Engineer: What is the target, and where on it is the site?

Analyst: It is bacterial thioredoxin, a small redox protein. The site spans two helices and nearby strand and loop residues. All structures and outcomes here come from computation, not experiment.

Engineer: The target sequence is: MKMVKYVESIDEFKEYVGSGKVVMDFYAEWCGPCKMLTPVLEEVSKKLEGQVRIVKCDIDKFPEIASAFKVMSVPTLIYFQDGKAITAMSGYMPEPQLLNWISEAQKKAA

The starting nanobody is: QVQLVESGGGLVQVGGSLRLSCVVSGSDDDFDWIGWYRQAPGKRREMVADIFGPSLTTYAGSVKGRFTISRDNAKKTSYLQMNNVKPEDTGVYYCRLLDGRSYWGQGTQVTVSS

Structure prediction before any mutation:
């Protein structure tokens, strides 16, 4: 059972970000650092189960979503809360740093 | 307080055009999700179009190719351009902002006549 979800349509993207707390990981299949980040996202997803959902969006599959949110590099993470894009970061980070980034993002949303 | 005010509704002939406006006040945010909905007499309110972020637009199948949603962030205004209108487009048109919660305008009536 996978804790990390993948965007399969524009409507699904809108459903994920439209309510609650979501970290959207914009990635590409060709992206080495994105592959390194995946196990980190899986561990964070487990620790934040029921609190913050981790979702991945393939920029090659959904170029219009990537363009709309000005995703210029991969990986790029954007924290959404209740339909609002709160903050973003680019690049790989290990689990402690990612948890801290999510905590700070929640404070900005408050 | 966040408020949305729709305007631009009225009577339009079949095949004609009309532009609706939605002005958002009481928010300093660069909000990212504005939508237009409509409700015909005796029917449920339905989504017509929305724009999420600067350019992510979606449309109901019944209006695709005829209606265009846009925004002017400097004026804090969203527009719904309605072209080639049909009798089925008659209804009250509502603007919605999703920003932590949903905010709705009062609606503006559009009536398509033959």
């Amino acid at each position: 059972m996978k804790m990390v979800k993948y965007v399969e349509s524009i409507d699904e993207f809108k459903e994920y970000v439209g309510s609650g707390k979501v970290v959207m990981d914009f990635y590409a299949e060709w992206c080495g650092p994105c592959k390194m980040l995946t196990p980190v996202l899986e561990e964070v997803s487990k620790k934040l189960e029921g609190q913050v959902r981790i979702v991945k969006c393939d920029i090659d599959k959904f170029p219009e979503i990537a363009s709309a949110f000005k995703v210029m590099s991969v990986p790029t993470l954007i924290y959404f809360q209740d339909g609002k894009a709160i903050t973003a970061m680019s690049g790989y980070m290990p689990e402690p740093q990612l948890l801290n980034w999510i905590s700070e993002a929640q404070k900005k949303a408050a | 307080q966040v408020q949305l005010v729709e305007s631009g509704g009225g009577l339009v002939q079949v095949g004609g055009s009309l532009r609706l406006s939605c002005v958002v006040s009481g928010s300093d945010d660069d909000f990212d999700w504005i939508g237009w909905y409509r409700q015909a007499p005796g029917k449920r309110r339905e989504m017509v179009a929305d724009i999420f972020g600067p350019s992510l637009t979606t449309y109901a199948g019944s209006v695709k190719g005829r209606f265009t949603i846009s925004r002017d962030n400097a004026k804090k205004t969203s527009y719904l351009q309605m072209n080639n209108v049909k009798p089925e487009d008659t209804g009250v048109y509502y603007c919605r902002l999703l920003d932590g919660r949903s905010y709705w305008g009062q609606g503006t009536q559009v009536t398509v006549s033959s």

Both are numbered sequentially, without an antibody scheme. Would swapping the start for S55Y, in the binder's CDR2, improve our hit?

Analyst: No, it is a predicted setback. Neither the starting design nor this one has a reliably placed binding mode, so contacts can't explain it. The start remains our reference, the design each mutation is made on and compared with.

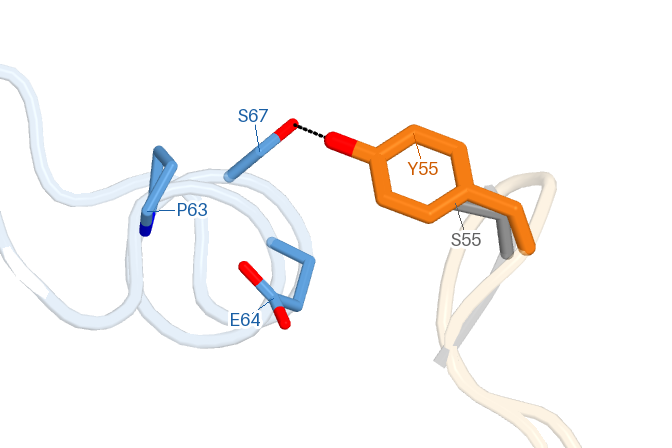
S55Y near target Pro63, Glu64 and Ser67, with the old binder overlaid on the new pose (old side chain gray, new orange, target residues blue). Each close-up shows one of several predicted models, with close polar atoms joined by dashes; some don't hold up in repeat predictions, and the text doesn't count them.

Engineer: I'm worried G100N in CDR3 might wreck binding. Should I be?

Analyst: Yes, binding is predicted to worsen. Asparagine adds a polar side chain and restricts the backbone, but placement stays uncertain, leaving the cause open.

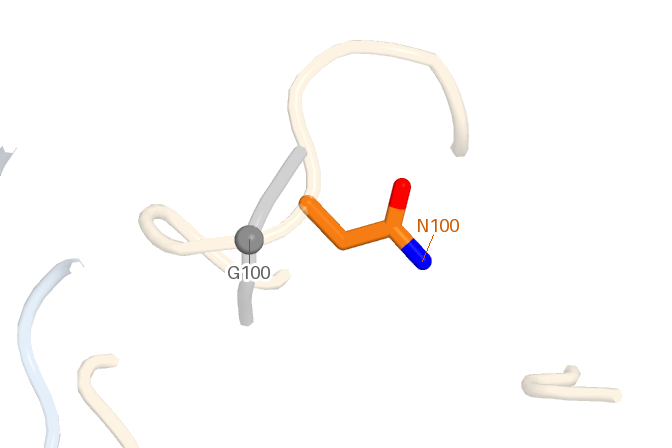
G100N, old binder overlaid on the new pose, with no target residue close enough to draw.

Engineer: What's the binding verdict on W33I in CDR1?

Analyst: Unfavorable: weaker predicted binding. Isoleucine lacks tryptophan's broad aromatic face, though there are no dependable contacts to tie that to.

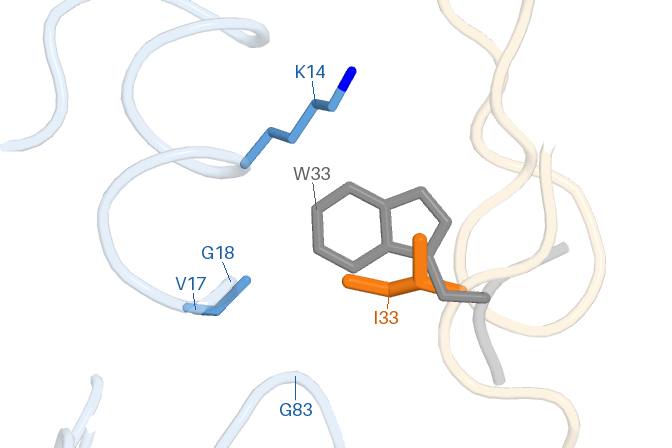
W33I with target Lys14, Val17, Gly18 and Gly83.

Engineer: Does T58V+G100F leave binding intact?

Analyst: No, it is predicted to impair binding. CDR2 loses a hydroxyl and CDR3 gains a ring. The docking remains unsettled, and neither mutation can be singled out.

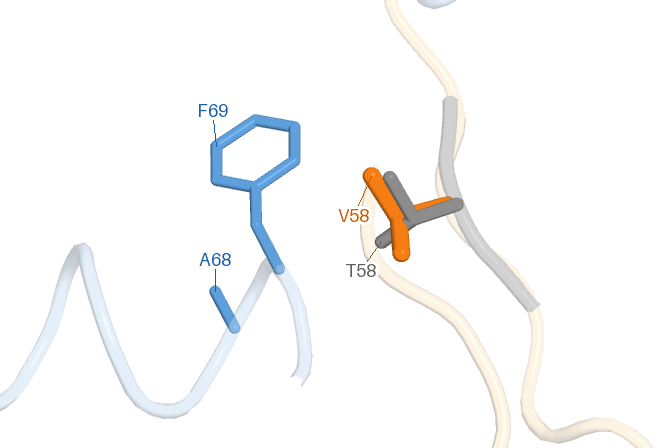
T58V near target Ala68 and Phe69, old binder overlaid on the new pose.

Engineer: Is D99L in CDR3 predicted to strengthen or weaken binding?

Analyst: Predicted to weaken it. A negative charge gives way to a hydrophobic group, again without a trustworthy interface to interpret.

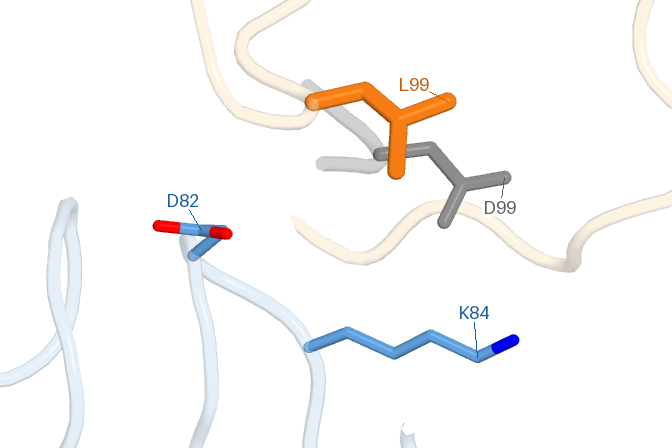
D99L with target Asp82 and Lys84.

Engineer: Would swapping the reference for D29A, in CDR1, improve our hit?

Analyst: No, it is predicted to be a lateral change. Ala29 makes no consistent contact with the target, and we keep the starting design.

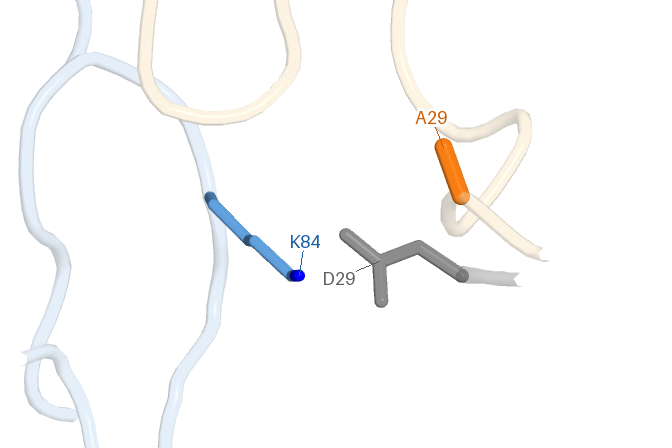
D29A with target Lys84.

Engineer: Should I worry that L56Y+G100A might wreck binding?

Analyst: Yes, binding is expected to worsen. Both the CDR2 and CDR3 residues grow, but the binder's position is too uncertain to say which matters.

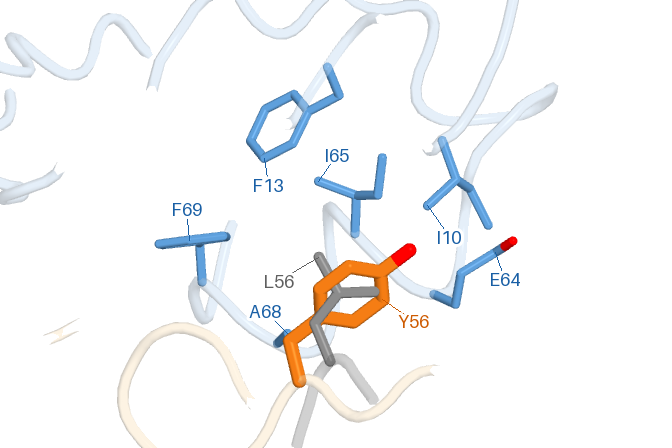
L56Y with target Ile10, Phe13, Glu64 and Ile65.

Engineer: What's the verdict on F52I in CDR2?

Analyst: Favorable: stronger predicted binding. The binder now has a well-defined placement, with Ile52 against target Lys14 and Phe69. A compact hydrophobic group plausibly fits between the lysine's carbon chain and that ring better than phenylalanine does. This becomes the reference.

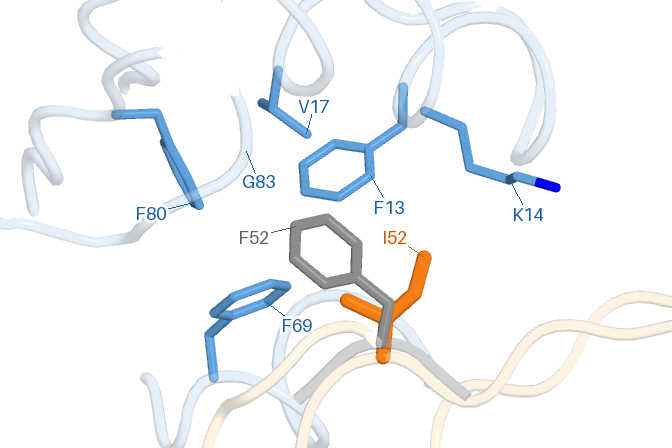
F52I with target Phe13, Lys14, Val17 and Phe69.

Engineer: Does T58P in CDR2 leave binding intact?

Analyst: No, it badly impairs predicted binding. In the reference, Thr58 rests against target Lys14 and hydrogen-bonds to it. Proline has no hydroxyl or backbone NH and constrains the chain, which may be why the placement becomes unreliable.

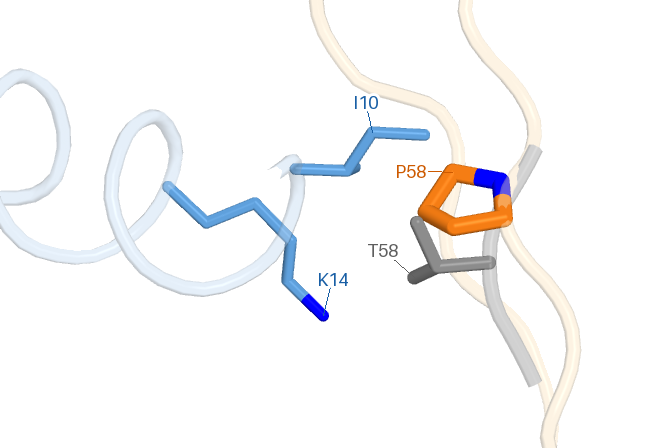
T58P with target Ile10 and Lys14.

Engineer: Is L56T+D99E predicted to strengthen or weaken binding?

Analyst: Predicted to weaken it greatly, with no clear binding mode left. Binder Leu56 nestles among target Ile10, Phe13, Glu64 and Ile65, a largely hydrophobic patch, while Asp99 forms a salt bridge with target Lys84. Threonine may underfill the patch, or the longer glutamate may misplace the charge; this design can't separate the two.

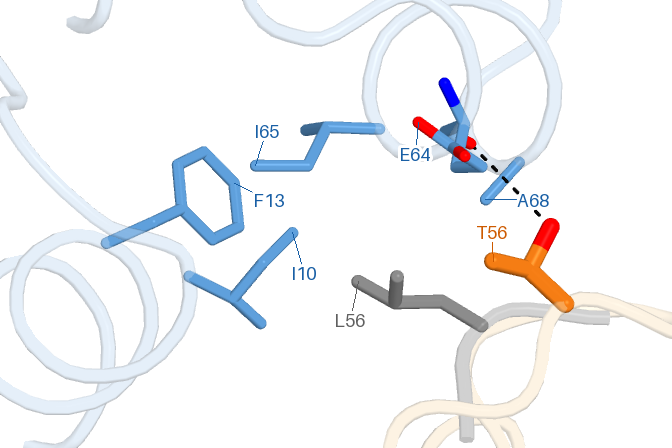
L56T with target Ile10, Phe13, Glu64 and Ile65.

Engineer: Would swapping the reference for L56W improve our hit?

Analyst: No, it is a large predicted setback. Leucine's fit against that patch gives way to an uncertain placement. Tryptophan is hydrophobic too, so size and shape probably matter here as well.

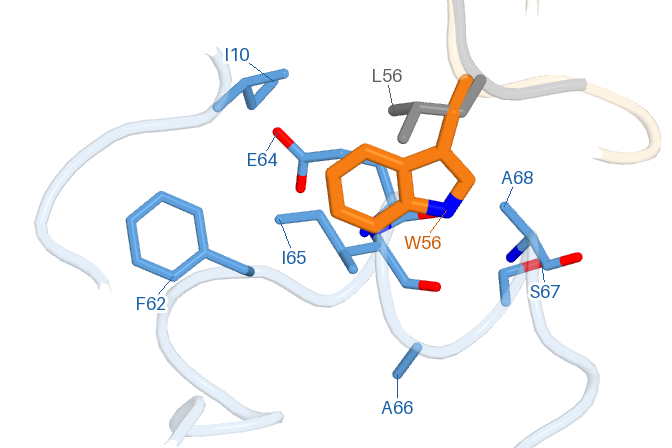
L56W overlaid on the earlier pose, with target Ile10, Glu64 and Ile65.

Engineer: I'm worried P54V in CDR2 might wreck binding. Should I be?

Analyst: No, it is predicted to enhance it greatly. Pro54 only leans on target Ala68. Val54 keeps that contact, reaches Lys70 and forms a backbone-to-backbone hydrogen bond with Ala68. Valine has the backbone NH that proline lacks, which likely allows the bond. This is the new reference.

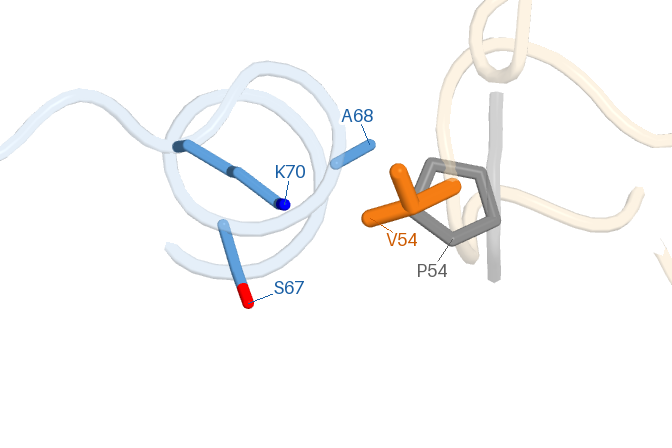
P54V with target Ser67, Ala68 and Lys70.

Engineer: What's the binding verdict on D29E in CDR1?

Analyst: Indifferent: no real predicted change. Asp29 just grazes target Lys84, whereas the longer Glu29 forms a salt bridge with it. However, binder Phe31 loses its contacts with target Phe69 and Lys70, perhaps cancelling the gain. The reference keeps Asp29.

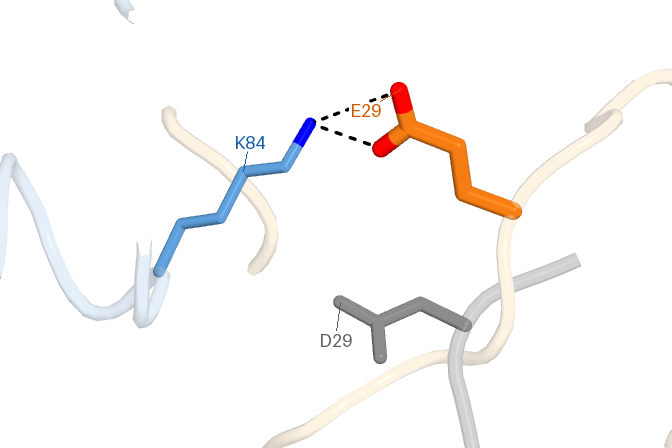
D29E with target Lys84.

Engineer: Does D32A+S102E leave binding intact?

Analyst: Yes, and it is predicted to improve it. Neither position 32 in CDR1 nor 102 in CDR3 holds a steady target contact before or after, and the bridge from binder Asp99 to target Lys84 is lost. Contacts therefore don't explain the gain, and neither mutation can take the credit alone. Both enter the reference.

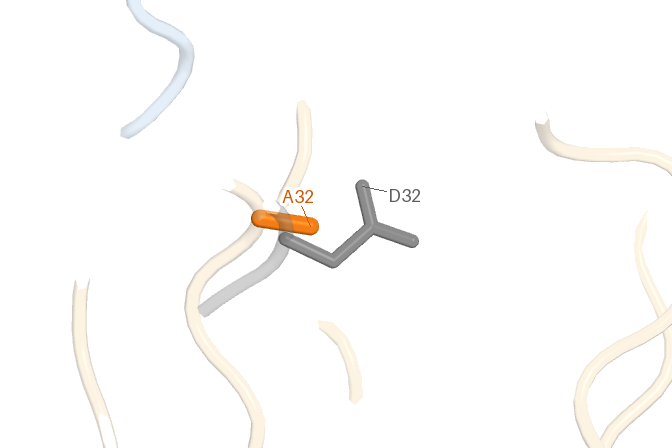
D32A, with no target residue close enough to draw.

Engineer: Is G53D+L56E, both in CDR2, predicted to strengthen or weaken binding?

Analyst: Predicted to weaken it sharply, leaving the docking uncertain. Binder Gly53 brushes target Ala68 and Phe69, where aspartate may lack room. Glutamate replaces leucine at the hydrophobic patch, beside the target's like-charged Glu64. Either could be responsible.

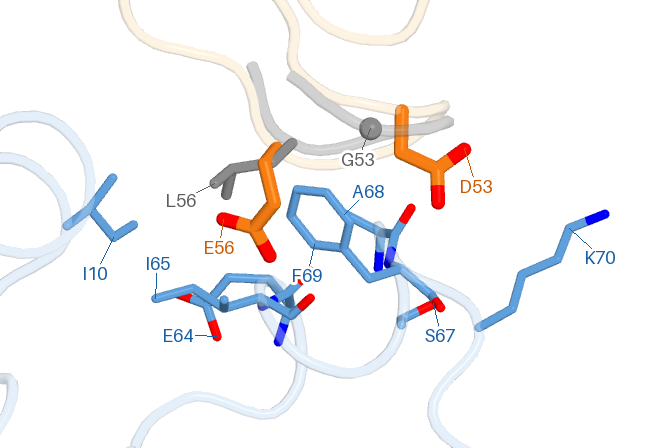
G53D+L56E overlaid on the earlier pose, with target Ile10, Glu64, Ala68 and Phe69.

Engineer: Would swapping the reference for L56K+G100V improve our hit?

Analyst: No, it is a major predicted setback, with no dependable placement. Lysine brings a charge to the patch that leucine fills. Binder Gly100 makes a backbone-to-backbone hydrogen bond with target Asp82, and branched valine may disfavor the shape that requires. Their shares are unknown.

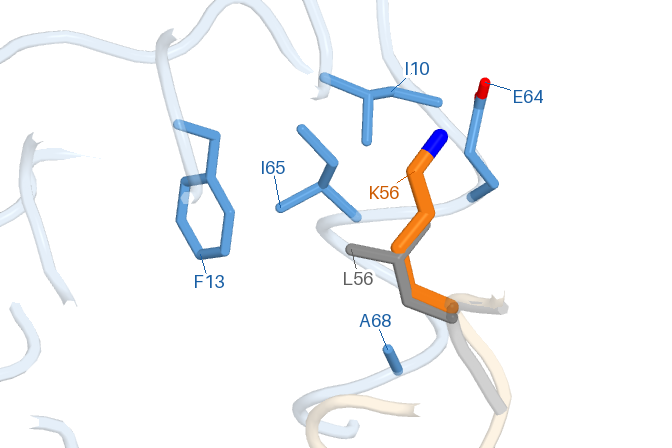
L56K overlaid on the earlier pose, with target Ile10, Phe13, Glu64 and Ile65.

Engineer: Should I worry that D50T+L98F might wreck binding?

Analyst: Yes, binding is predicted to worsen severely, and the interface is no longer well defined. Asp50 in CDR2 forms a salt bridge with target Lys14, which neutral threonine cannot do. Leu98 in CDR3 lies against target Gly18, Asp82 and Gly83, where a ring may fit poorly. Neither effect is isolated.

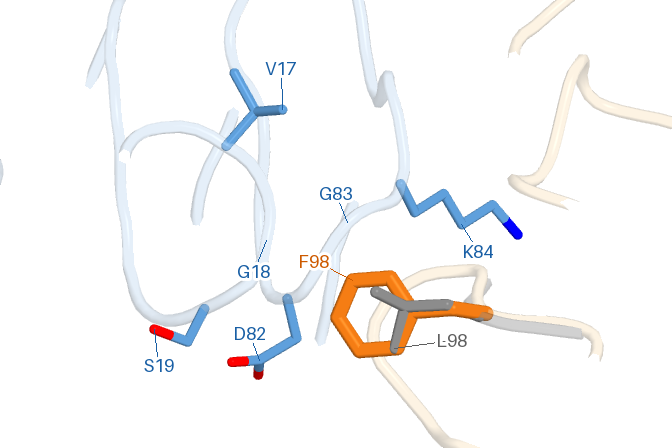
L98F overlaid on the earlier pose, with target Gly18, Asp82 and Gly83.

Engineer: What's the binding verdict on L98R?

Analyst: Unfavorable: weaker predicted binding. Arg98 still touches target Gly18 and adds a hydrogen bond to its backbone, and binder Asp99 regains its salt bridge with target Lys84. But leucine's contacts with Asp82 and Gly83 disappear, suggesting that close packing is worth more here than the added polar bonds.

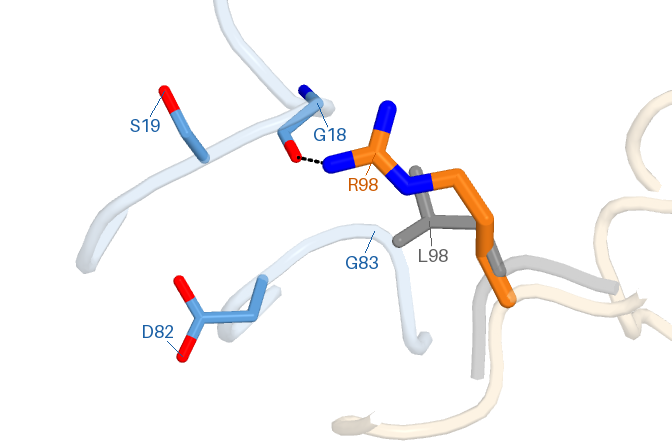
L98R with target Gly18, Ser19, Asp82 and Gly83.

Engineer: Which design comes out best overall?

Analyst: The one carrying D32A+F52I+P54V+S102E. It is predicted to bind far better than the start, with a confidently modelled interface.

Its sequence is: QVQLVESGGGLVQVGGSLRLSCVVSGSDDDFAWIGWYRQAPGKRREMVADIIGVSLTTYAGSVKGRFTISRDNAKKTSYLQMNNVKPEDTGVYYCRLLDGREYWGQGTQVTVSS

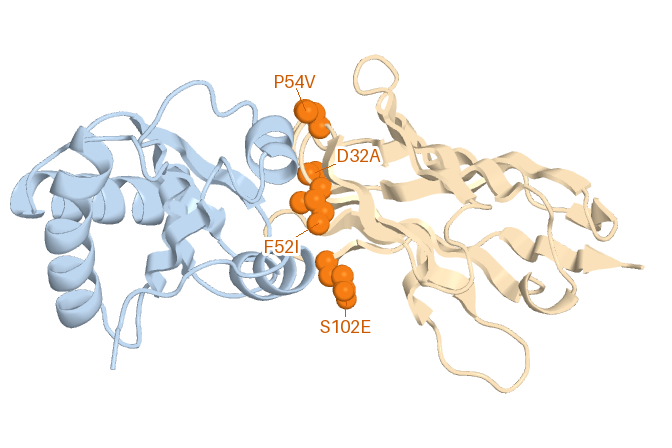
The final complex, with the target pale blue, the binder pale orange and side chains that differ from the start as orange spheres.

Engineer: So what does this target want from a binder?

Analyst: The predictions favor medium-sized aliphatic side chains in CDR2: Ile52 against target Lys14 and Phe69, Leu56 in the patch around Ile10, Phe13 and Ile65, and Val54, whose backbone can bond to Ala68. Target Lys14 also takes an acid, binder Asp50, and a hydrogen-bonding partner, Thr58.

In CDR1, aromatic Phe31 covers target Phe69 and Lys70, while Trp33 covers Lys14, Val17 and Gly18. In CDR3, the predictions favor Leu98 against target Gly18, Asp82 and Gly83, Asp99 beside Lys84, and Gly100 with its backbone bonded to Asp82.

They disfavor proline at binder positions 54 and 58, phenylalanine at 52, tryptophan at 56 and arginine at 98. Every design replacing Leu56 or Gly100 fares worse, though most carry a second mutation. Gaining a salt bridge to target Lys84 brings no predicted benefit where packing is lost alongside it.